# Mutating an antibody against a mycobacterial SCP domain

The surface this antibody Fv covers combines a helical stretch bearing a tryptophan and a proline, a polar strand, and loops carrying aspartate, histidine and tyrosine. It belongs to the target, an SCP domain-containing protein from Mycobacterium.

Target: MLLGAPAVASEEPDQPLLDLINQQRAQAQPPCAPLHQNLQLQAAADQHAHDLATNGWRDNHIGSDGSTPFQRIDATGYRWKAAAENQAQNYSDQAVVTWWMNSPGHQANMLNCRYTDAGTASVSNSDGIYAVAVFAAPG

Starting antibody: VH: EVTLKESGPALVKPTQTLTLTCTFSGFSLSNSDADVGWIRQPPGKALEWLANIYWNDQTAYNPSLKNRLTISKDTSKNQVVLTMTNMDPVDTATYYCAREVQPGIDVWGQGTMVTVSS VL: DIQMTQSPSSLSASVGDRVTITCLASEDIKILLAWYQQKPGKAPKLLIYAALLLKSGVPSRFSGSGSGTDYTLTISSLQPEDFATYYCQQSKNGLITFGGGTKVEIK

Predicted complex (target, then binder):
């Protein structure tokens, strides 16, 4: 008997990890523009974060299905000219960002001003959180 | 399975330059964001960090040893190389290479003992 | 340069004892702390990262705590295989410093 609820604005996925990343980009020298949330990149990040939480940590960015970060992005249909992925195990999103900012290789991905789009995911299990950030510049 | 193996001379004379090579198996340096580094341990003493090289070829060095150390990466050989100049008997130690892809150094080589004596 | 002061430098303990090892950093290291176990002739093994989190496969009798400058490794009930040297390690700003180590010996 229920008619559908009134149309609501497109759902905006909760992106607390992306917000923390953008705070660091704004404070960088030189500062970078904020990354725009992209639902295709978020789908790639979600896939990998859930895979890590369910099937175990893998330290080489390879999914349990053998997929690379670039293959996961391509599978979403997002066209890119530059892309990168950060992953981490930790106890909170803030702890993840703190570690990435203190790891020069991971920091370089976060503070690369040529990236304009991102998708992020944090998935919990009994061991903590598994965080993934996917960065890209559209092609 | 990821493994790291140190190679280089077991014996070096004072003033000579030490070159150590770390070779990765089961992991590619060209397709990763791994931090790779060197740590040493004199017999019976504490661990001492020497140097790191990052995926973007940035480097970091122990400030007390900075002028004596060079770290480099050869992705075509899947290797990281440490060079340490002007060796002295106090540099006698086991030298480890190590990898970090997330918090904590989770993969260590078996170590190679380097003795510096005349 | 961040200094890590680890104490005690050695201790003697019996199987079943509770053991506490501390590290004091010269400045706030923001939980960027790891603990390692090393047995004679072997490479160190990671026990705890991010000050608090156990590496997979590490027994639950090991725990880490602390924040800011003060950090602790606890072994709740010491086992025969736990007689080893333990090191803390900070990694703030991409620079690494180890503590001086704590040798845990059989009483």
């Amino acid at each position: 008997m229920l008619l559908g609820a009134p149309a609501v604005a497109s759902e905006e996925p909760d992106q607390p990890l992306l917000d923390l990343i953008n705070q660091q980009r704004a404070q960088a020298q030189p500062p970078c523009a904020p990354l725009h949330q992209n639902l295709q990149l978020q789908a790639a990040a979600d896939q990998h974060a859930h895979d890590l939480a369910t099937n175990g940590w893998r330290d080489n960015h390879i999914g349990s299905d053998g997929s690379t970060p670039f293959q996961r992005i391509d599978a979403t249909g997002y066209r890119w000219k530059a892309a990168a992925e950060n992953q981490a195990q930790n106890y909170s999103d803030q702890a993840v960002v703190t570690w990435w900012m203190n790891s020069p290789g991971h920091q370089a991905n976060m503070l690369n001003c040529r990236y304009t789009d991102a998708g992020t995911a944090s998935v919990s299990n009994s061991d903590g959180i598994y965080a993934v950030a996917v960065f890209a510049a559209p092609g | 399975e990821v493994t790291l193996k140190e190679s280089g001379p077991a014996l070096v004379k004072p003033t000579q330059t030490l070159t150590l090579t770390c070779t990765f198996s089961g992991f590619s340096l060209s397709n990763s964001d791994a931090d790779v580094g060197w740590i040493r341990q004199p017999p019976g003493k504490a661990l001492e960090w020497l140097a790191n090289i990052y995926w973007n070829d940035q480097t970091a060095y122990n400030p007390s040893l900075k002028n004596r150390l060079t770290i480099s990466k050869d992705t075509s050989k899947n290797q990281v190389v440490l060079t340490m100049t002007n060796m002295d008997p106090v540099d006698t130690a086991t030298y480890y290479c190590a990898r970090e892809v997330q918090p904590g150094i989770d993969v260590w080589g078996q170590g190679t003992m380097v003795t510096v004596s005349s | 340069d961040i200094q890590m002061t680890q104490s005690p430098s050695s201790l003697s303990a019996s199987v079943g004892d509770r053991v506490t090892i501390t590290c004091l950093a010269s400045e706030d290291i923001k939980i960027l702390l790891a603990w390692y176990q090393q047995k004679p002739g072997k490479a160190p093994k990671l026990l705890i990262y991010a000050a608090l989190l156990l590496k997979s496969g590490v027994p639950s009798r090991f725990s880490g705590s602390g924040s800011g400058t003060d950090y602790t490794l606890t072994i709740s009930s010491l086992q025969p295989e736990d007689f080893a040297t333990y090191y803390c390690q900070q990694s703030k700003n991409g620079l690494i410093t180890f503590g001086g180590g704590t040798k845990v010996e059989i009483k």

All structures and outcomes here are predictions from a structural model, plausible but never measured. HC and LC mark the antibody's heavy and light chains, and numbering is sequential along each chain. Each variant is built on and compared with the incumbent, the best design so far.

## HC P103L/LC S91T

HC Pro103 rests on target Trp99, and LC Ser91 grazes target Asn102. Quick sanity check on this pair: gain, loss, or wash?

Prediction: A large loss, so the starting design stays. No reliable bound arrangement emerges. Leucine may loosen a loop that proline holds in shape, or threonine may crowd its neighbours.

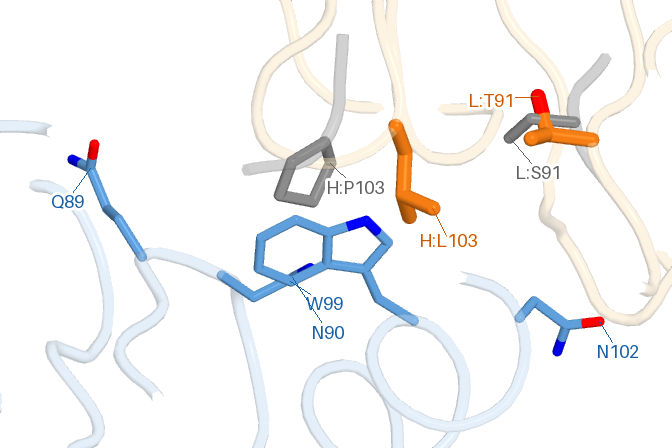
HC P103L/LC S91T near target Trp99 and Asn102, with old side chains gray, new ones orange and target residues blue. Here and below, any dashes link polar atoms that lie close in one sampled model; the text counts only contacts that most of the models share.

## HC V101R/LC K30I

HC Val101 lies against target Asp59, and LC Lys30 against target Thr98. Are these mutations worth making?

Prediction: Probably not; binding is expected to fall, and both are dropped. The new residues keep those contacts, but hydrogen bonds from HC Asp35 to target Ser103 and HC Gln102 to target Gln89 disappear. Arginine gains no salt bridge, and its bulk may displace nearby residues.

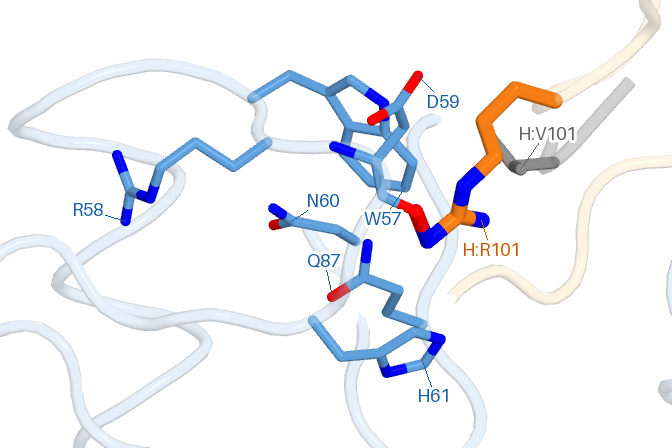
HC V101R near target Trp57, Asp59 and His61.

## HC D33N/V101K

HC Asp33 hydrogen-bonds to target His61 and His106, while HC Val101 touches target Asp59. Does this pair push affinity up or down?

Prediction: Sharply down, leaving the incumbent in place. The antibody cannot be placed with confidence. The histidines may prefer an acidic partner, and lysine may be too long for its site.

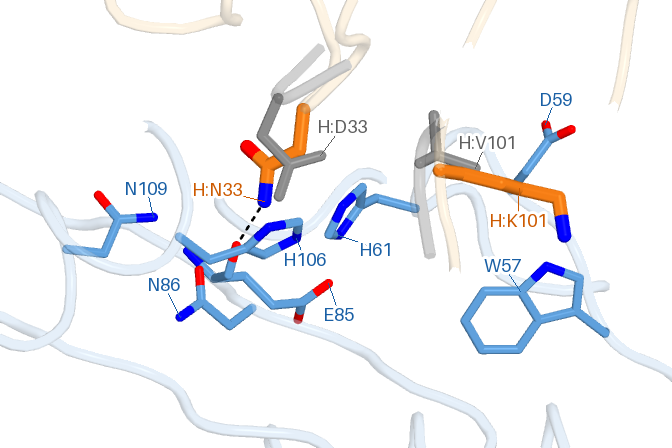
HC D33N/V101K near target Asp59, His61 and His106.

## HC W55L/Q102D

HC Trp55 covers target Gly105 and Asn109, hydrogen-bonding to the glycine's backbone. HC Gln102 leans on target Trp57 and hydrogen-bonds to target Gln89. Frankly, is replacing them bad news for binding?

Prediction: Yes, modelled binding suffers badly, and neither mutation is kept. The complex is uncertain, but leucine lacks tryptophan's broad ring and hydrogen-bond donor, and aspartate may not reach glutamine's partners.

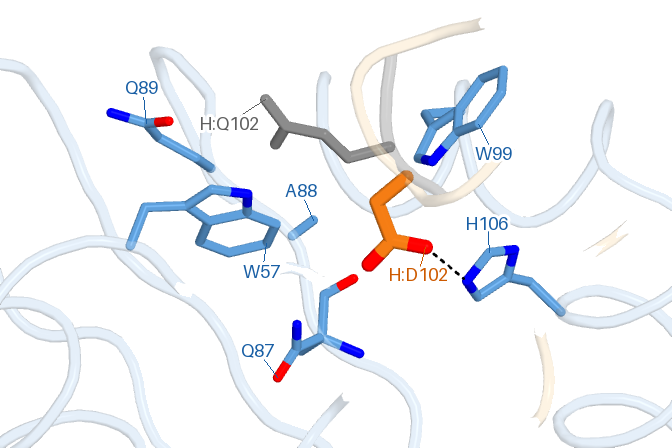
HC Q102D near target Trp57, Gln89 and Trp99.

## HC E100V/LC G94T

HC Glu100 brushes target Trp99, and LC Gly94 shares a backbone hydrogen bond with target Asn102. Which word fits this variant's binding: stronger or weaker?

Prediction: Much weaker, so the incumbent holds. There are no trustworthy contacts to inspect. Threonine might resist a backbone shape that glycine allows, though valine could also be responsible.

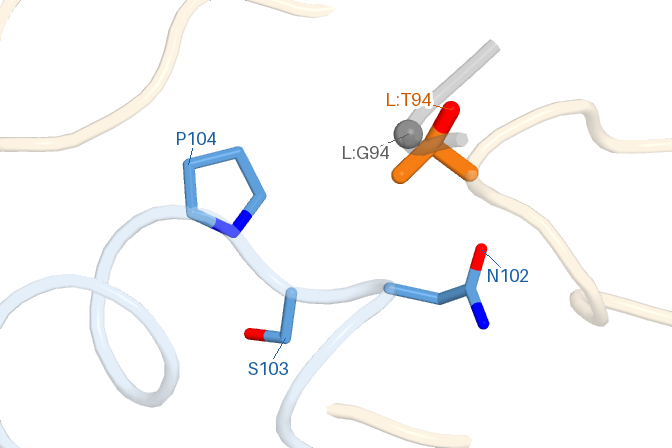
LC G94T near target Asn102, Ser103 and Pro104.

## HC D33N/LC N93S

HC Asp33 engages target His61 and His106, and the backbone of LC Asn93 hydrogen-bonds to target Asn102. Is this a gain, a loss, or a wash?

Prediction: A large loss, and the pair is discarded. Both variants containing HC D33N lack a dependable binding mode, which suggests the charge matters, although that mutation is never tested alone.

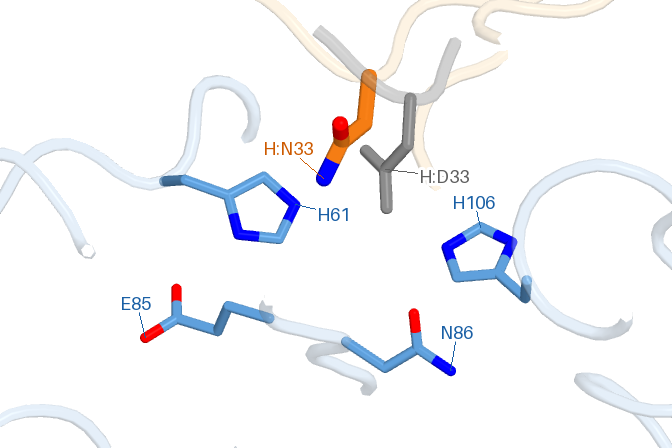
HC D33N near target His61, Glu85 and His106.

## HC D33E/V101G

HC Asp33 bridges the same two target histidines, and HC Val101 meets target Asp59. Are glutamate and glycine worth a try here?

Prediction: Probably, yes. A gain in binding is expected, and this becomes the incumbent. HC Glu33 touches target His61 without either histidine hydrogen bond, HC Gly101 only skims the target, and HC Gln102 loses packing and a hydrogen bond with target Gln89. These contacts do not explain the gain; glycine may let the loop relax.

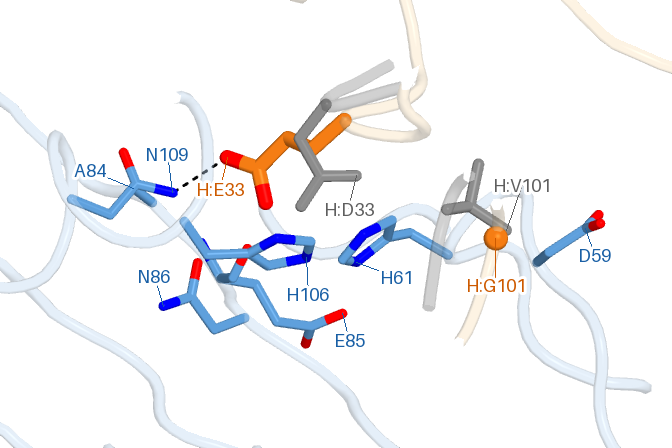
HC D33E/V101G near target Asp59, His61 and His106.

## HC D106F/LC K92Q

HC Asp106 sits near the like-charged target Asp59, and LC Lys92 just reaches target Asn102. Would you expect affinity to go up or down?

Prediction: Far down, so nothing carries forward. With the variant's placement uncertain, the cause is unclear. Any relief from repulsion may be outweighed by disturbing the antibody's own loops.

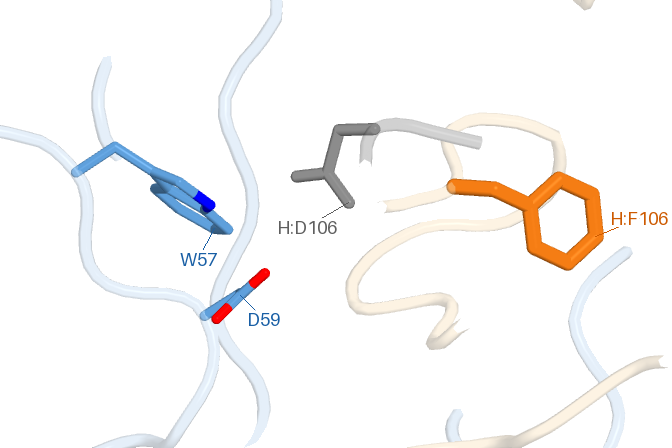
HC D106F near target Trp57 and Asp59, with the variant laid onto the incumbent's pose.

## HC A60R/LC K30L

HC Ala60 has no steady contact with the target, while LC Lys30 touches target Thr98. Honestly, is this pair bad news?

Prediction: No, good news: computed binding rises, and the variant takes over as incumbent. HC Arg60 reaches target Pro104, and LC Leu30 stays against target Thr98. Arginine's length may widen the interface, while leucine may suit threonine's methyl group.

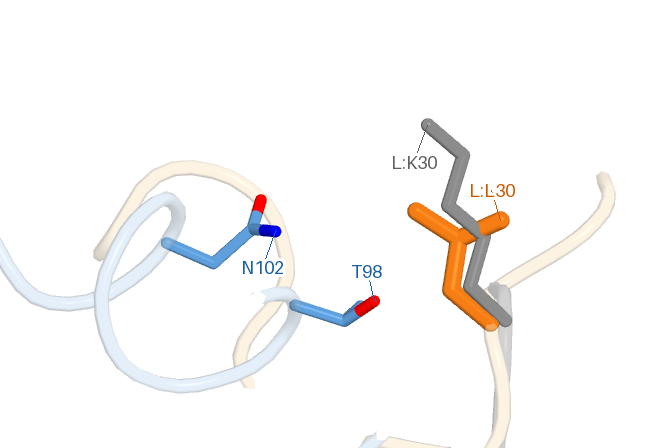
LC K30L near target Thr98 and Asn102.

## HC E33D/LC I31N

In the incumbent's model, HC Glu33 now hydrogen-bonds to target His61 and His106, and LC Ile31 rests against target Tyr91. Is this variant's binding stronger or weaker?

Prediction: Stronger, and both mutations are kept. The restored HC Asp33 holds both histidine bonds, while LC Asn31 hydrogen-bonds to target Tyr91. A polar partner may suit that tyrosine, and the shorter acid may cost less to immobilize.

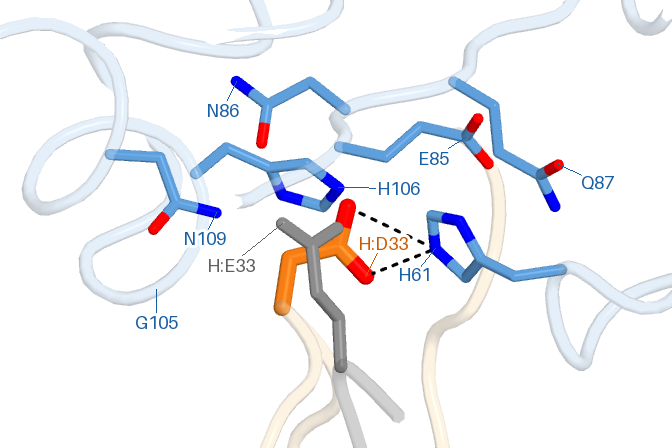
HC E33D near target His61 and His106.

## LC Y49I/A50V

LC Tyr49, a framework residue, hydrogen-bonds to target Gln89, and LC Ala50 touches target Tyr91. A quick check: gain, loss, or wash?

Prediction: A wash, so the incumbent stays. LC Ile49 still touches target Gln89 but loses the bond, while LC Val50 adds contact with target Asn90. The two effects may cancel.

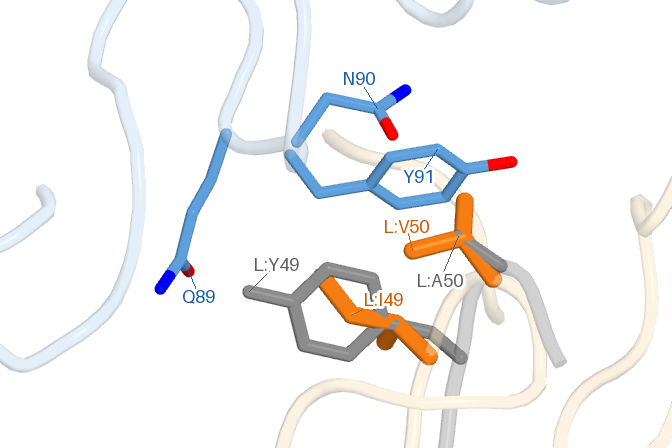
LC Y49I/A50V near target Gln89, Asn90 and Tyr91.

## LC L32M/K92A

LC Leu32 nestles among target Thr98, Trp99 and Asn102, the last of which LC Lys92 grazes. Is changing them worthwhile?

Prediction: Probably not; binding is expected to fall steeply, and the variant is set aside. No convincing complex forms in the model. Flexible methionine may fit less snugly, or LC Lys92 may matter indirectly, since both variants replacing it fare badly.

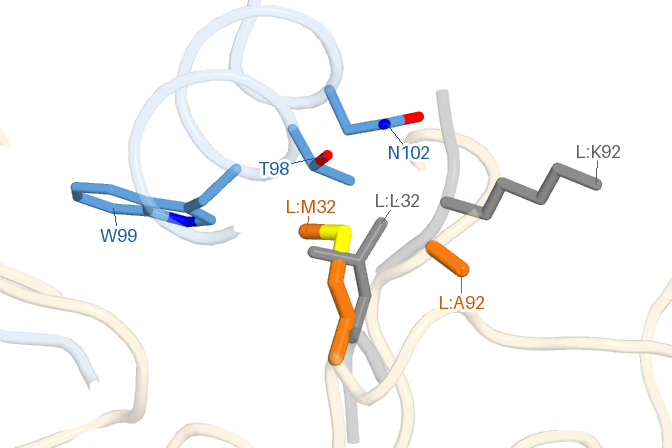
LC L32M/K92A near target Thr98, Trp99 and Asn102.

## HC N31S/LC L32Y

HC Asn31 contacts target Phe70, and LC Leu32 sits against target Thr98, Trp99 and Asn102. Which way does this pair move affinity?

Prediction: Far down, and the incumbent remains. The bound geometry is unresolved. Tyrosine may be too large for this spot on the helix, and serine may fall short of target Phe70.

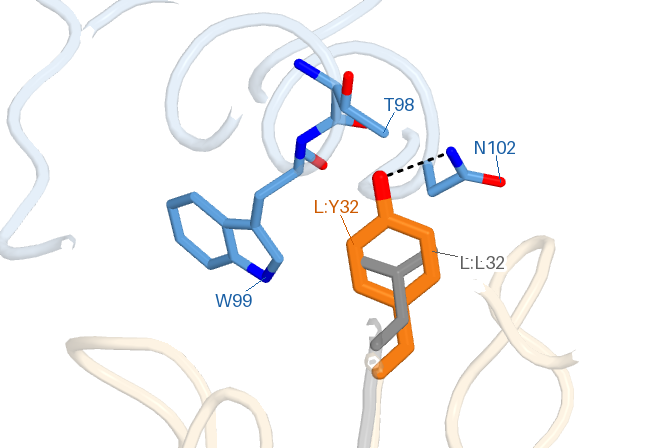
LC L32Y near target Thr98, Trp99 and Asn102.

## HC G26R/LC L32I

The backbone of HC Gly26 hydrogen-bonds to target Asn60, and LC Leu32 occupies its helical patch. Plainly put, are these mutations bad news?

Prediction: No, the news is neutral, and the incumbent is retained. HC Arg26 keeps the backbone bond, which needs no particular side chain. LC Ile32 holds target Trp99 and Asn102 but loses Thr98, while LC Asn93 gains a backbone-to-backbone bond with target Asn102. Isoleucine probably passes because it resembles leucine.

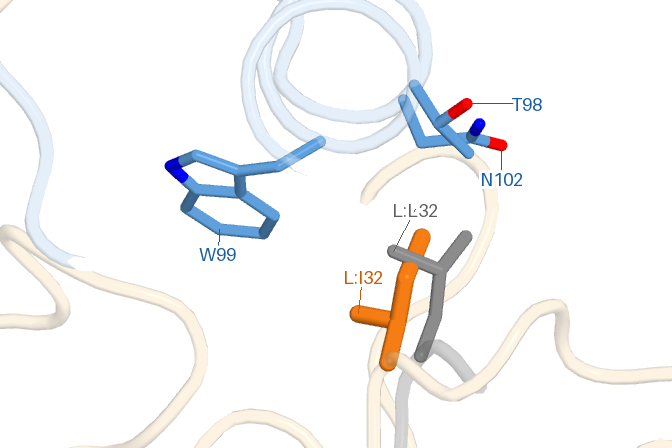
LC L32I near target Thr98, Trp99 and Asn102.

## HC A60R/V101G with LC K30L/I31N

The best design overall carries these four mutations, with HC position 33 back at aspartate. It is predicted to bind far better than the starting antibody, through a confidently modelled interface.

Final antibody: VH: EVTLKESGPALVKPTQTLTLTCTFSGFSLSNSDADVGWIRQPPGKALEWLANIYWNDQTRYNPSLKNRLTISKDTSKNQVVLTMTNMDPVDTATYYCAREGQPGIDVWGQGTMVTVSS VL: DIQMTQSPSSLSASVGDRVTITCLASEDILNLLAWYQQKPGKAPKLLIYAALLLKSGVPSRFSGSGSGTDYTLTISSLQPEDFATYYCQQSKNGLITFGGGTKVEIK

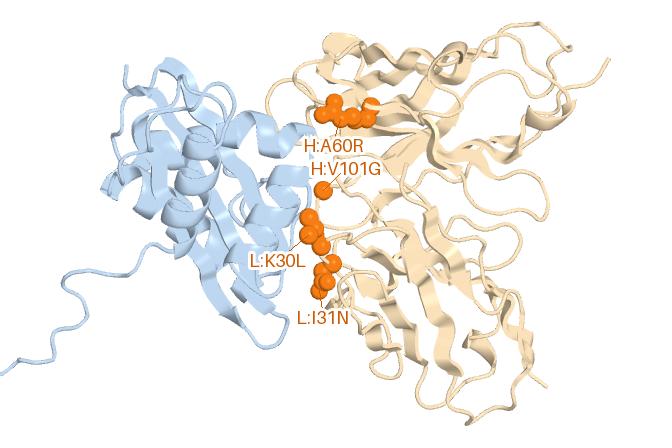
The whole final complex, with the target pale blue, the antibody pale orange and side chains that differ from the start as orange spheres.

## What does this target want from a binder?

Because the mutations come in pairs, preferences at single positions are inferences. The predictions favor an acid at HC 33 for target His61 and His106, and leucine or isoleucine at LC 32 against target Trp99 and Asn102. The favored designs also keep HC Trp55 over target Gly105, HC Pro103 on target Trp99, HC Gln102 beside target Trp57, and a salt bridge from HC Arg99 to target Asp59. The backbones of LC Asn93 and Gly94 hold target Asn102.

Around that core, the predictions favor glycine at HC 101, arginine at HC 60 reaching target Pro104, leucine at LC 30 beside target Thr98, and a hydrogen-bonding side chain at LC 31 for target Tyr91. They argue against neutralizing HC Asp33, putting long basic side chains at HC 101, or placing methionine or tyrosine at LC 32. They also suggest caution with HC Glu100, HC Asp106 and LC Lys92, which may support the binding loops.